The target is a DUF4873 domain-containing protein from Nocardiopsaceae.

Target sequence: MSGFDDDEEEYRGEVALTPLGADGEPVAEPVAARCHVAGHFSPLTGDYRWSGRLSASPGVTAAYEDGVRTVLIRTPGGDEGVATLAGPDLWGGHPVSGVGTPPYPVPRIDLGDLLD

Starting minibinder: SEYDYSGLSLVDQRKVALYMRNIKALVAENSEDAKIKIYNYLRYFKKHPKFRLAEEEALDYLRREYQ

Co-folded model of the target and the binder:
Amino acid sequence: MSGFDDDEEEYRGEVALTPLGADGEPVAEPVAARCHVAGHFSPLTGDYRWSGRLSASPGVTAAYEDGVRTVLIRTPGGDEGVATLAGPDLWGGHPVSGVGTPPYPVPRIDLGDLLD
Amino acid sequence: SEYDYSGLSLVDQRKVALYMRNIKALVAENSEDAKIKIYNYLRYFKKHPKFRLAEEEALDYLRREYQ
Repeated sequence: MSGFDDDEEEYRGEVALTPLGADGEPVAEPVAARCHVAGHFSPLTGDYRWSGRLSASPGVTAAYEDGVRTVLIRTPGGDEGVATLAGPDLWGGHPVSGVGTPPYPVPRIDLGDLLD
Repeated sequence: SEYDYSGLSLVDQRKVALYMRNIKALVAENSEDAKIKIYNYLRYFKKHPKFRLAEEEALDYLRREYQ
């Protein structure tokens, strides 16, 4: 019962969201939002998976209503991740999920130190 | 050279076989994204002591392939 304790890989705070088109290219100016995302490695698939929620934001909802389903999430530290944007929940927030690079630092192991 | 996994449950033995197969495929891919996934497998083994031998096998494989 300690999934979000000292070892948790997560981010809570402000982000800049860039709406992306089907080809992965920006289609609109970035939108500011509040974000909580967390992730883990899935060894059966070999993928890092992360997910969470954007707090209610008229800009995010407007993008979703315009057909945006993919966003680039950038955190203040400069890390970026590509997420699928879901429709609003009962509170007006939007679930997000991604596979691969999250928009926050994940602990790195120096491969050279491990191989020695 | 063989790694003896008979101390693990049968389910966990199958998991190790899958993890090693995936690691070998990632080494063959030889991309920056593949290296990140390999790091994640090694971190996963380190967090789960029952897979200590799998960590050894993976490191031995990587030492041969990345030299």

Every structure and binding outcome here is computed rather than measured.

## Design 1

Are glutamine in place of the binder's Ile36 and valine in place of its Tyr39 neutral for binding? No, they are predicted to be beneficial. Both sit in helix 2. Ile36 has no steady partner, whereas glutamine rests against target Arg108. Tyr39 only grazes target Ile109 and Leu111, whereas valine nestles among those two and Leu114, suggesting that a compact hydrophobic residue suits this patch. Both edits carry forward in the incumbent, our best design so far.

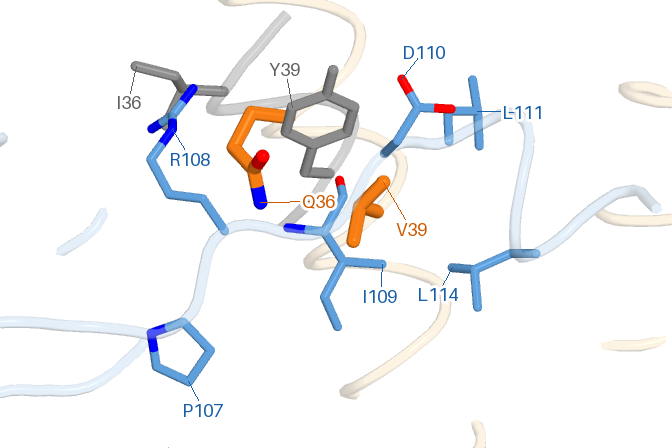
Valine in place of Tyr39 and glutamine in place of Ile36 (old gray, new orange), with target Arg108, Ile109, Leu111 and Leu114 in blue. These views use one predicted model apiece and draw its polar contacts as dashes; some don't hold up in repeat predictions, and the text doesn't count them.

## Design 2

How does tryptophan in place of Tyr41 alter the interaction? It greatly diminishes predicted binding. This helix 2 tyrosine lies against target Phe41, Pro43 and Gly46 and hydrogen-bonds to the Pro43 backbone. Tryptophan loses the bond and the glycine contact, so the tyrosine's hydroxyl and smaller ring probably matter.

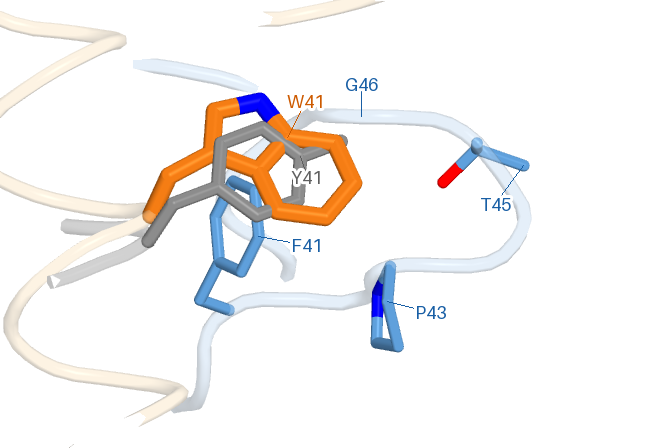
Tryptophan in place of Tyr41, with target Phe41, Pro43 and Gly46.

## Design 3

With threonine in place of Tyr41 and glutamate in place of Arg43, does the design bind more tightly than the incumbent? No, far less tightly, the prediction says. Tyr41's contacts and Arg43's touch on target Ile109 cannot be compared with new ones, because the binder has no reliable placement.

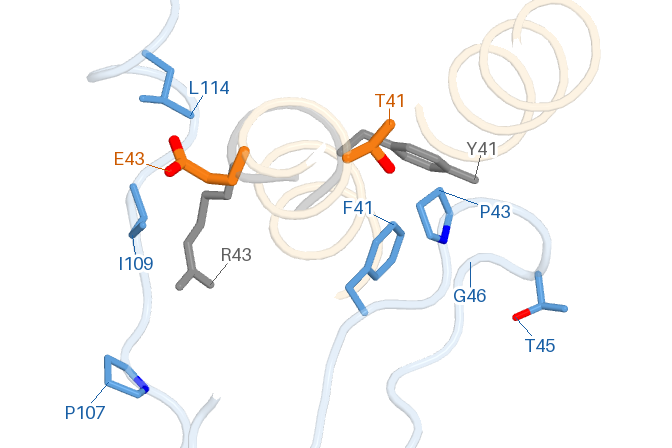
Threonine in place of Tyr41 and glutamate in place of Arg43, with target Phe41, Pro43 and Ile109.

## Design 4

Would tyrosine in place of Lys35 and tryptophan in place of Arg63 strengthen the grip? No, the modelled grip weakens sharply. In helix 3, tryptophan meets target Leu115, which arginine only skims here. But in helix 2, tyrosine loosens Lys35's contact with target Leu111, and binder Val39 loses target Leu114, losses that may outweigh the gain.

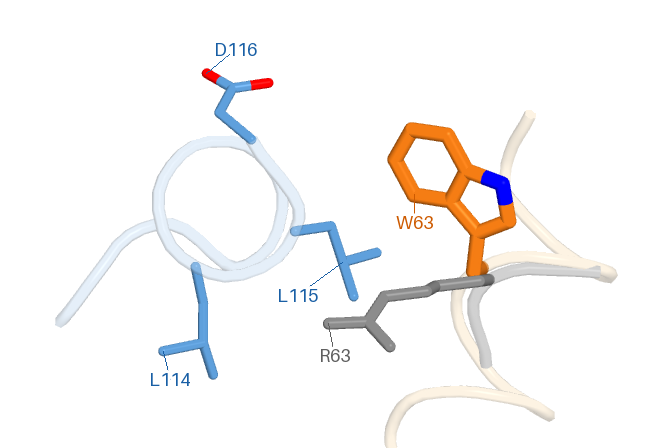
Tryptophan in place of Arg63, with target Leu114, Leu115 and Asp116.

## Design 5

Are arginine in place of Asn22 and tryptophan in place of Tyr44 neutral? No, they improve computed binding. In helix 1, Asn22 merely brushes the target, while the longer arginine hydrogen-bonds to the backbone of target Leu44 and Thr45. In helix 2, tryptophan offers target Phe41 and Pro43 a broader ring than tyrosine does. Both edits join the incumbent.

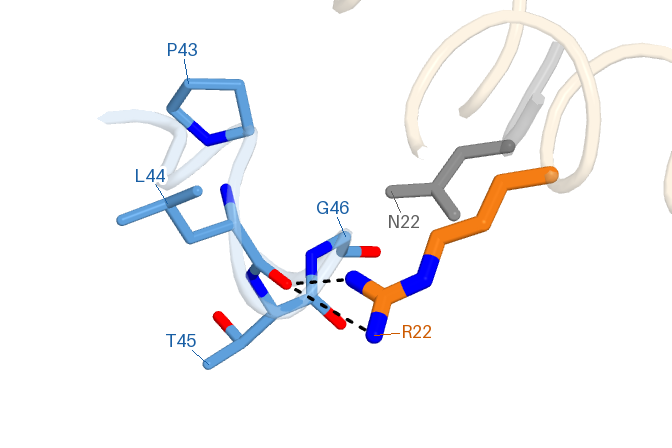
Arginine in place of Asn22, with target Leu44 and Thr45.

## Design 6

What do glutamate in place of Gln36 and isoleucine in place of Leu62 do to the interaction? They are predicted to diminish it. Glutamate forms a salt bridge with target Arg108 but loses glutamine's hydrogen bond to the target's Ile109 backbone, perhaps because its side chain cannot donate one. In helix 3, isoleucine keeps leucine's contact with target Leu115.

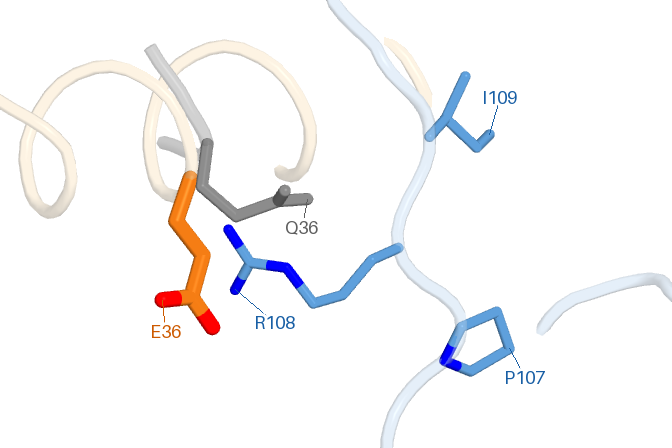
Glutamate in place of Gln36, with target Arg108 and Ile109.

## Design 7

Do lysine in place of Leu62 and glutamate in place of Arg63 give tighter binding? No, predicted binding is much looser. Both original residues lean on target Leu115, and arginine also hydrogen-bonds to its backbone. Neither replacement holds a steady contact, plausibly because their charged tips suit a leucine poorly.

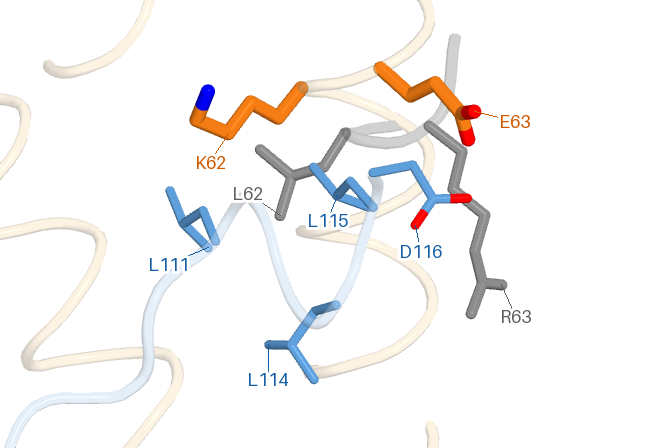
Lysine in place of Leu62 and glutamate in place of Arg63, with target Leu114 and Leu115.

## Design 8

Would alanine in place of Leu59 strengthen the grip? No, it weakens the modelled grip. This helix 3 leucine hardly reaches target Leu114 and Leu115, yet with alanine, binder Val39 loses target Ile109 and binder Tyr66 loses target Leu115. Leucine's bulk may brace the surrounding interface.

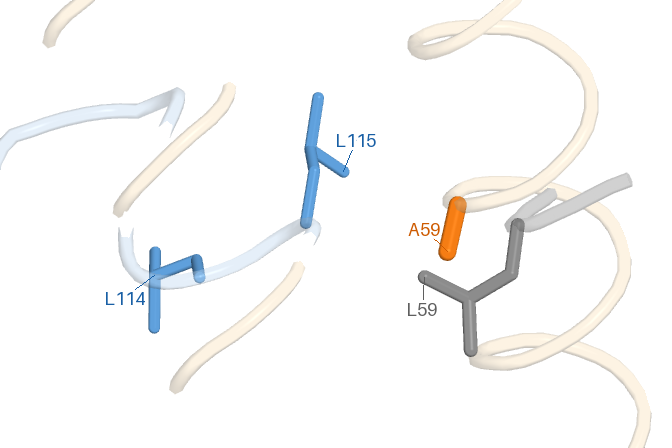
Alanine in place of Leu59, with target Leu114 and Leu115.

## Design 9

Are proline in place of Leu10 and asparagine in place of Arg22 neutral? Yes, predicted binding is about the same, and the incumbent stays. Position 10, in helix 1, has no steady target contact either way. Asparagine gives up arginine's backbone bonds, which hints, without proving it, that binder Trp44 matters more in design 5.

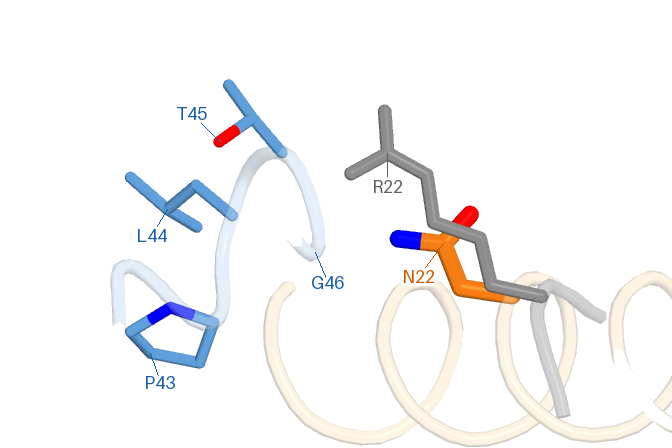
Asparagine in place of Arg22, with target Pro43, Leu44 and Thr45.

## Design 10

How do methionine in place of Val39 and arginine in place of Lys47 alter the interaction? The computed interaction is diminished. In helix 2, arginine improves on a barely engaged lysine, bonding to the target's Asp7 backbone and pairing with its Glu9. Methionine, however, keeps target Leu111 while losing Ile109 and Leu114. The polar gains apparently cannot repay the lost hydrophobic fit.

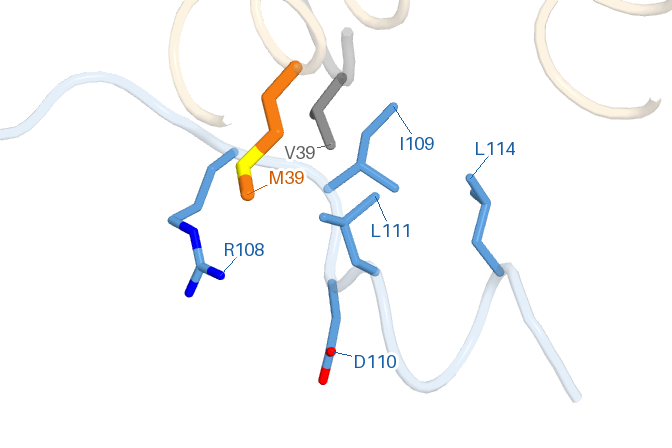
Methionine in place of Val39, with target Ile109, Leu111 and Leu114.

## Design 11

With leucine in place of both Gln36 and Lys37, is binding tighter than the incumbent's? No, it is predicted to be looser. Leu37 meets target Phe41 more closely than lysine does, but Leu36 slips from target Arg108 and cannot make glutamine's hydrogen bond to target Ile109. As in design 6, that bond may be the costly loss.

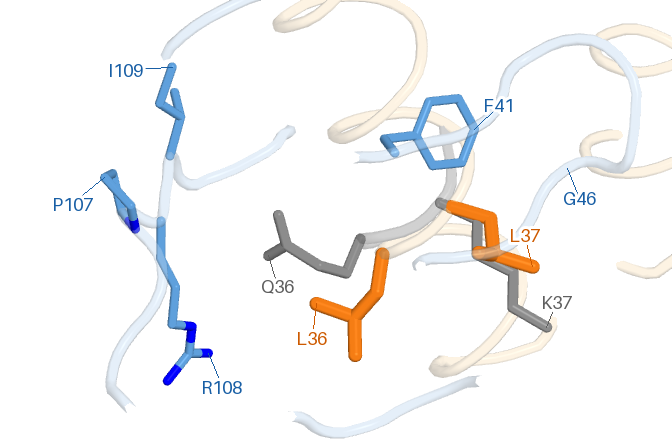
Leucine in place of Gln36 and Lys37, with target Phe41, Arg108 and Ile109.

## Design 12

Would leucine in place of Lys47 and tyrosine in place of Arg63 strengthen the grip? No, the predicted grip is far weaker. Position 47 stays marginal. Tyrosine still touches target Leu115 but lacks arginine's backbone bond, and binder Val39 loses target Leu114. This echoes design 4, though neither design isolates the aromatic at 63.

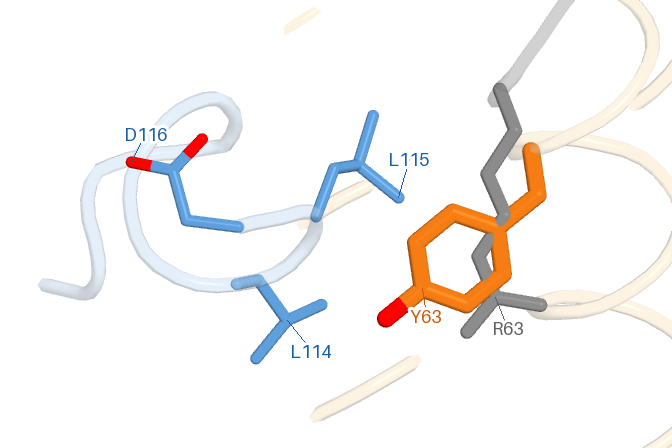
Tyrosine in place of Arg63, with target Leu114 and Leu115.

## Design 13

Are isoleucine in place of Arg22 and asparagine in place of Leu42 neutral? No, they are predicted to be very detrimental. Isoleucine forfeits arginine's backbone bonds, a loss design 9 tolerates. Suspicion therefore leans toward Asn42 in helix 2, which still meets target Leu114 but offers it a polar amide instead of leucine's hydrocarbon.

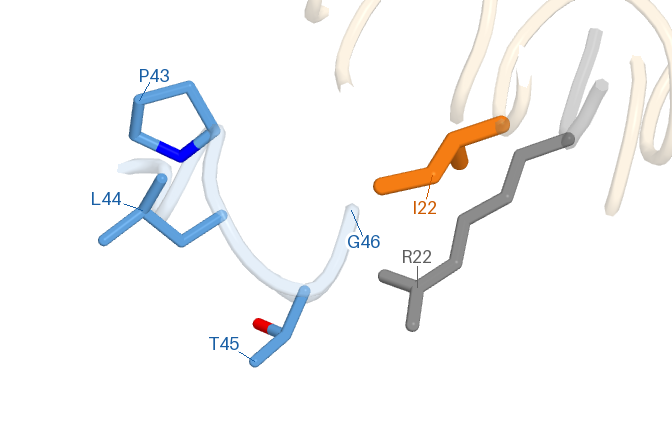
Isoleucine in place of Arg22, with target Pro43, Leu44 and Thr45.

## Design 14

What does tyrosine in place of Val39 do to the interaction? It diminishes modelled binding. The ring lies along target Pro107, Arg108 and Ile109, abandoning Leu111 and Leu114. This lone reversal shows that valine itself contributes, probably by fitting between the target's hydrophobic side chains.

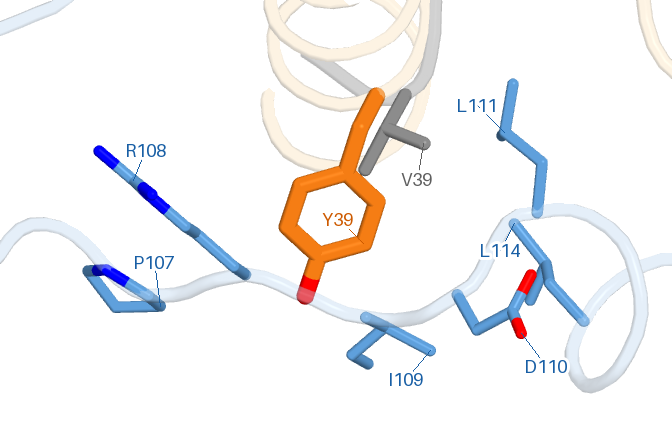
Tyrosine in place of Val39, with target Pro107, Arg108, Ile109, Leu111 and Leu114.

## Design 15

Do arginine in place of Tyr19 and serine in place of Arg22 tighten binding? No, computed binding loosens. Tyr19 covers target Pro43 and Leu44, while arginine keeps only the proline, and serine loses Arg22's contacts. Binder Lys15 and Leu18 also leave target Leu44, suggesting that helix 1 is losing its hold on this loop.

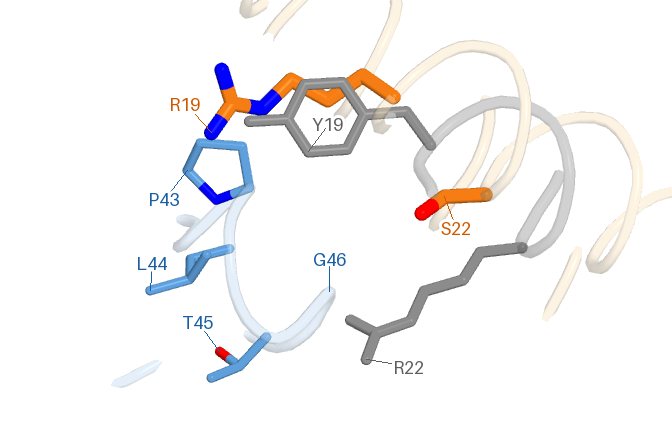
Arginine in place of Tyr19 and serine in place of Arg22, with target Pro43, Leu44 and Thr45.

## Design 16

Would valine in place of Arg43 strengthen the grip? No, predicted binding stays roughly where it is, and the incumbent remains. Arginine's salt bridge with target Glu9 gives way to a faint touch on target Ile109, so that bridge seems dispensable.

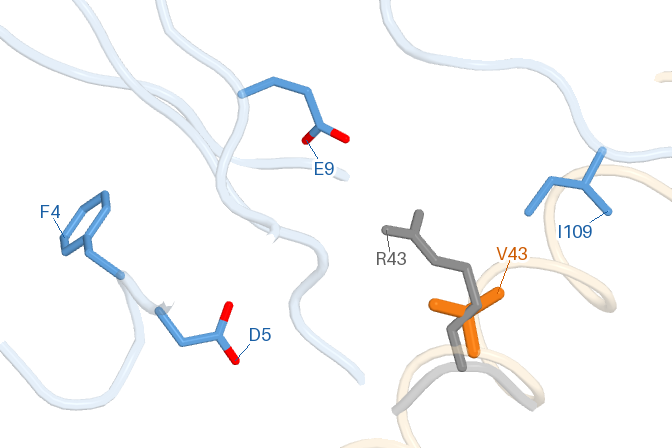
Valine in place of Arg43, with target Glu9 and Ile109.

## Design 17

Is asparagine in place of Lys37 neutral? No, it benefits predicted binding. From helix 2, lysine only grazes target Phe41 and Gly46. Asparagine settles against both and hydrogen-bonds to the glycine's backbone, which a short amide seems well sized to reach. The edit joins the incumbent.

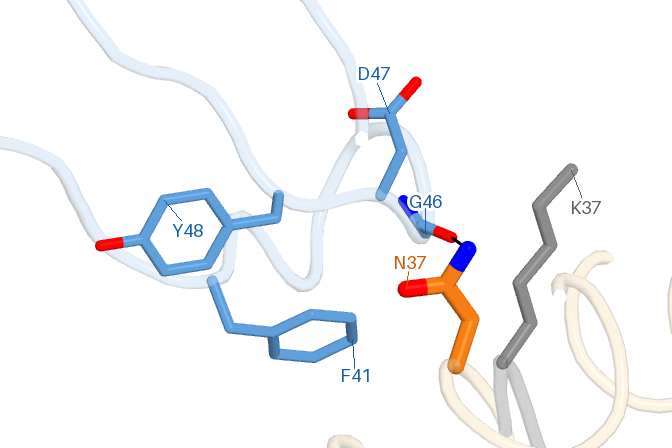
Asparagine in place of Lys37, with target Phe41 and Gly46.

## Design 18

How do tryptophan in place of Tyr41 and phenylalanine in place of Gln67 alter the interaction? The predicted interaction is greatly diminished. At the binder's tail, phenylalanine firms up glutamine's faint contact with target Leu115. But tryptophan again loses the bond to target Pro43, and binder Asn37 loses target Phe41 and Gly46. Design 2 makes tryptophan the likely cause.

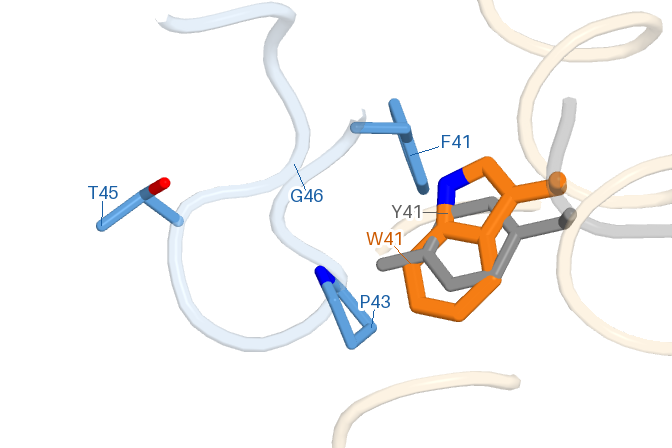
Tryptophan in place of Tyr41, with target Phe41, Pro43 and Gly46.

## What does this target want?

Design 17 is the best overall, predicted to bind far better than the start. It carries Arg22, Gln36, Asn37, Val39 and Trp44.

Its sequence: SEYDYSGLSLVDQRKVALYMRRIKALVAENSEDAKQNIVNYLRWFKKHPKFRLAEEEALDYLRREYQ

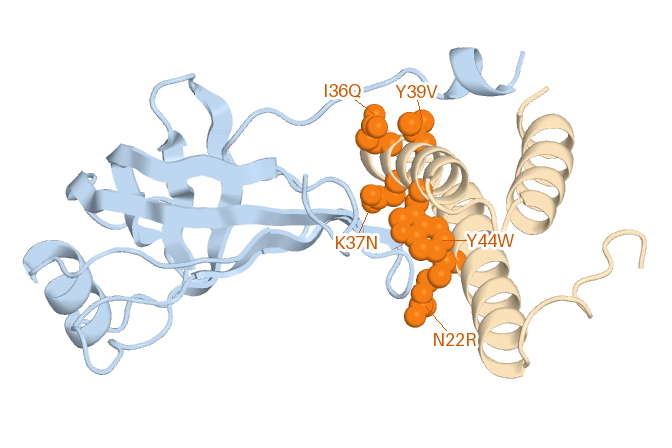
The final complex, with the target pale blue, the binder pale orange and side chains differing from the start as orange spheres.

The predictions favor covering two hydrophobic patches while hydrogen-bonding to nearby backbone. Around target Phe41, Pro43 and Gly46, they favor the binder's Tyr41, a short amide at 37 and probably a broad aromatic at 44, with binder Leu18 and Tyr19 against target Leu44 and Pro43.

Along target Ile109, Leu111, Leu114 and Leu115, they favor compact valine at binder position 39 and a supporting leucine at 59. Paired edits also point, less firmly, to glutamine at 36, leucines at 42 and 62, and arginine at 63.

They disfavor tryptophan at 41, bulk at 39 and alanine at 59, and probably polar residues at 42 or 62 and aromatics at 63. Added salt bridges appear a poor trade for hydrophobic fit or backbone hydrogen bonds.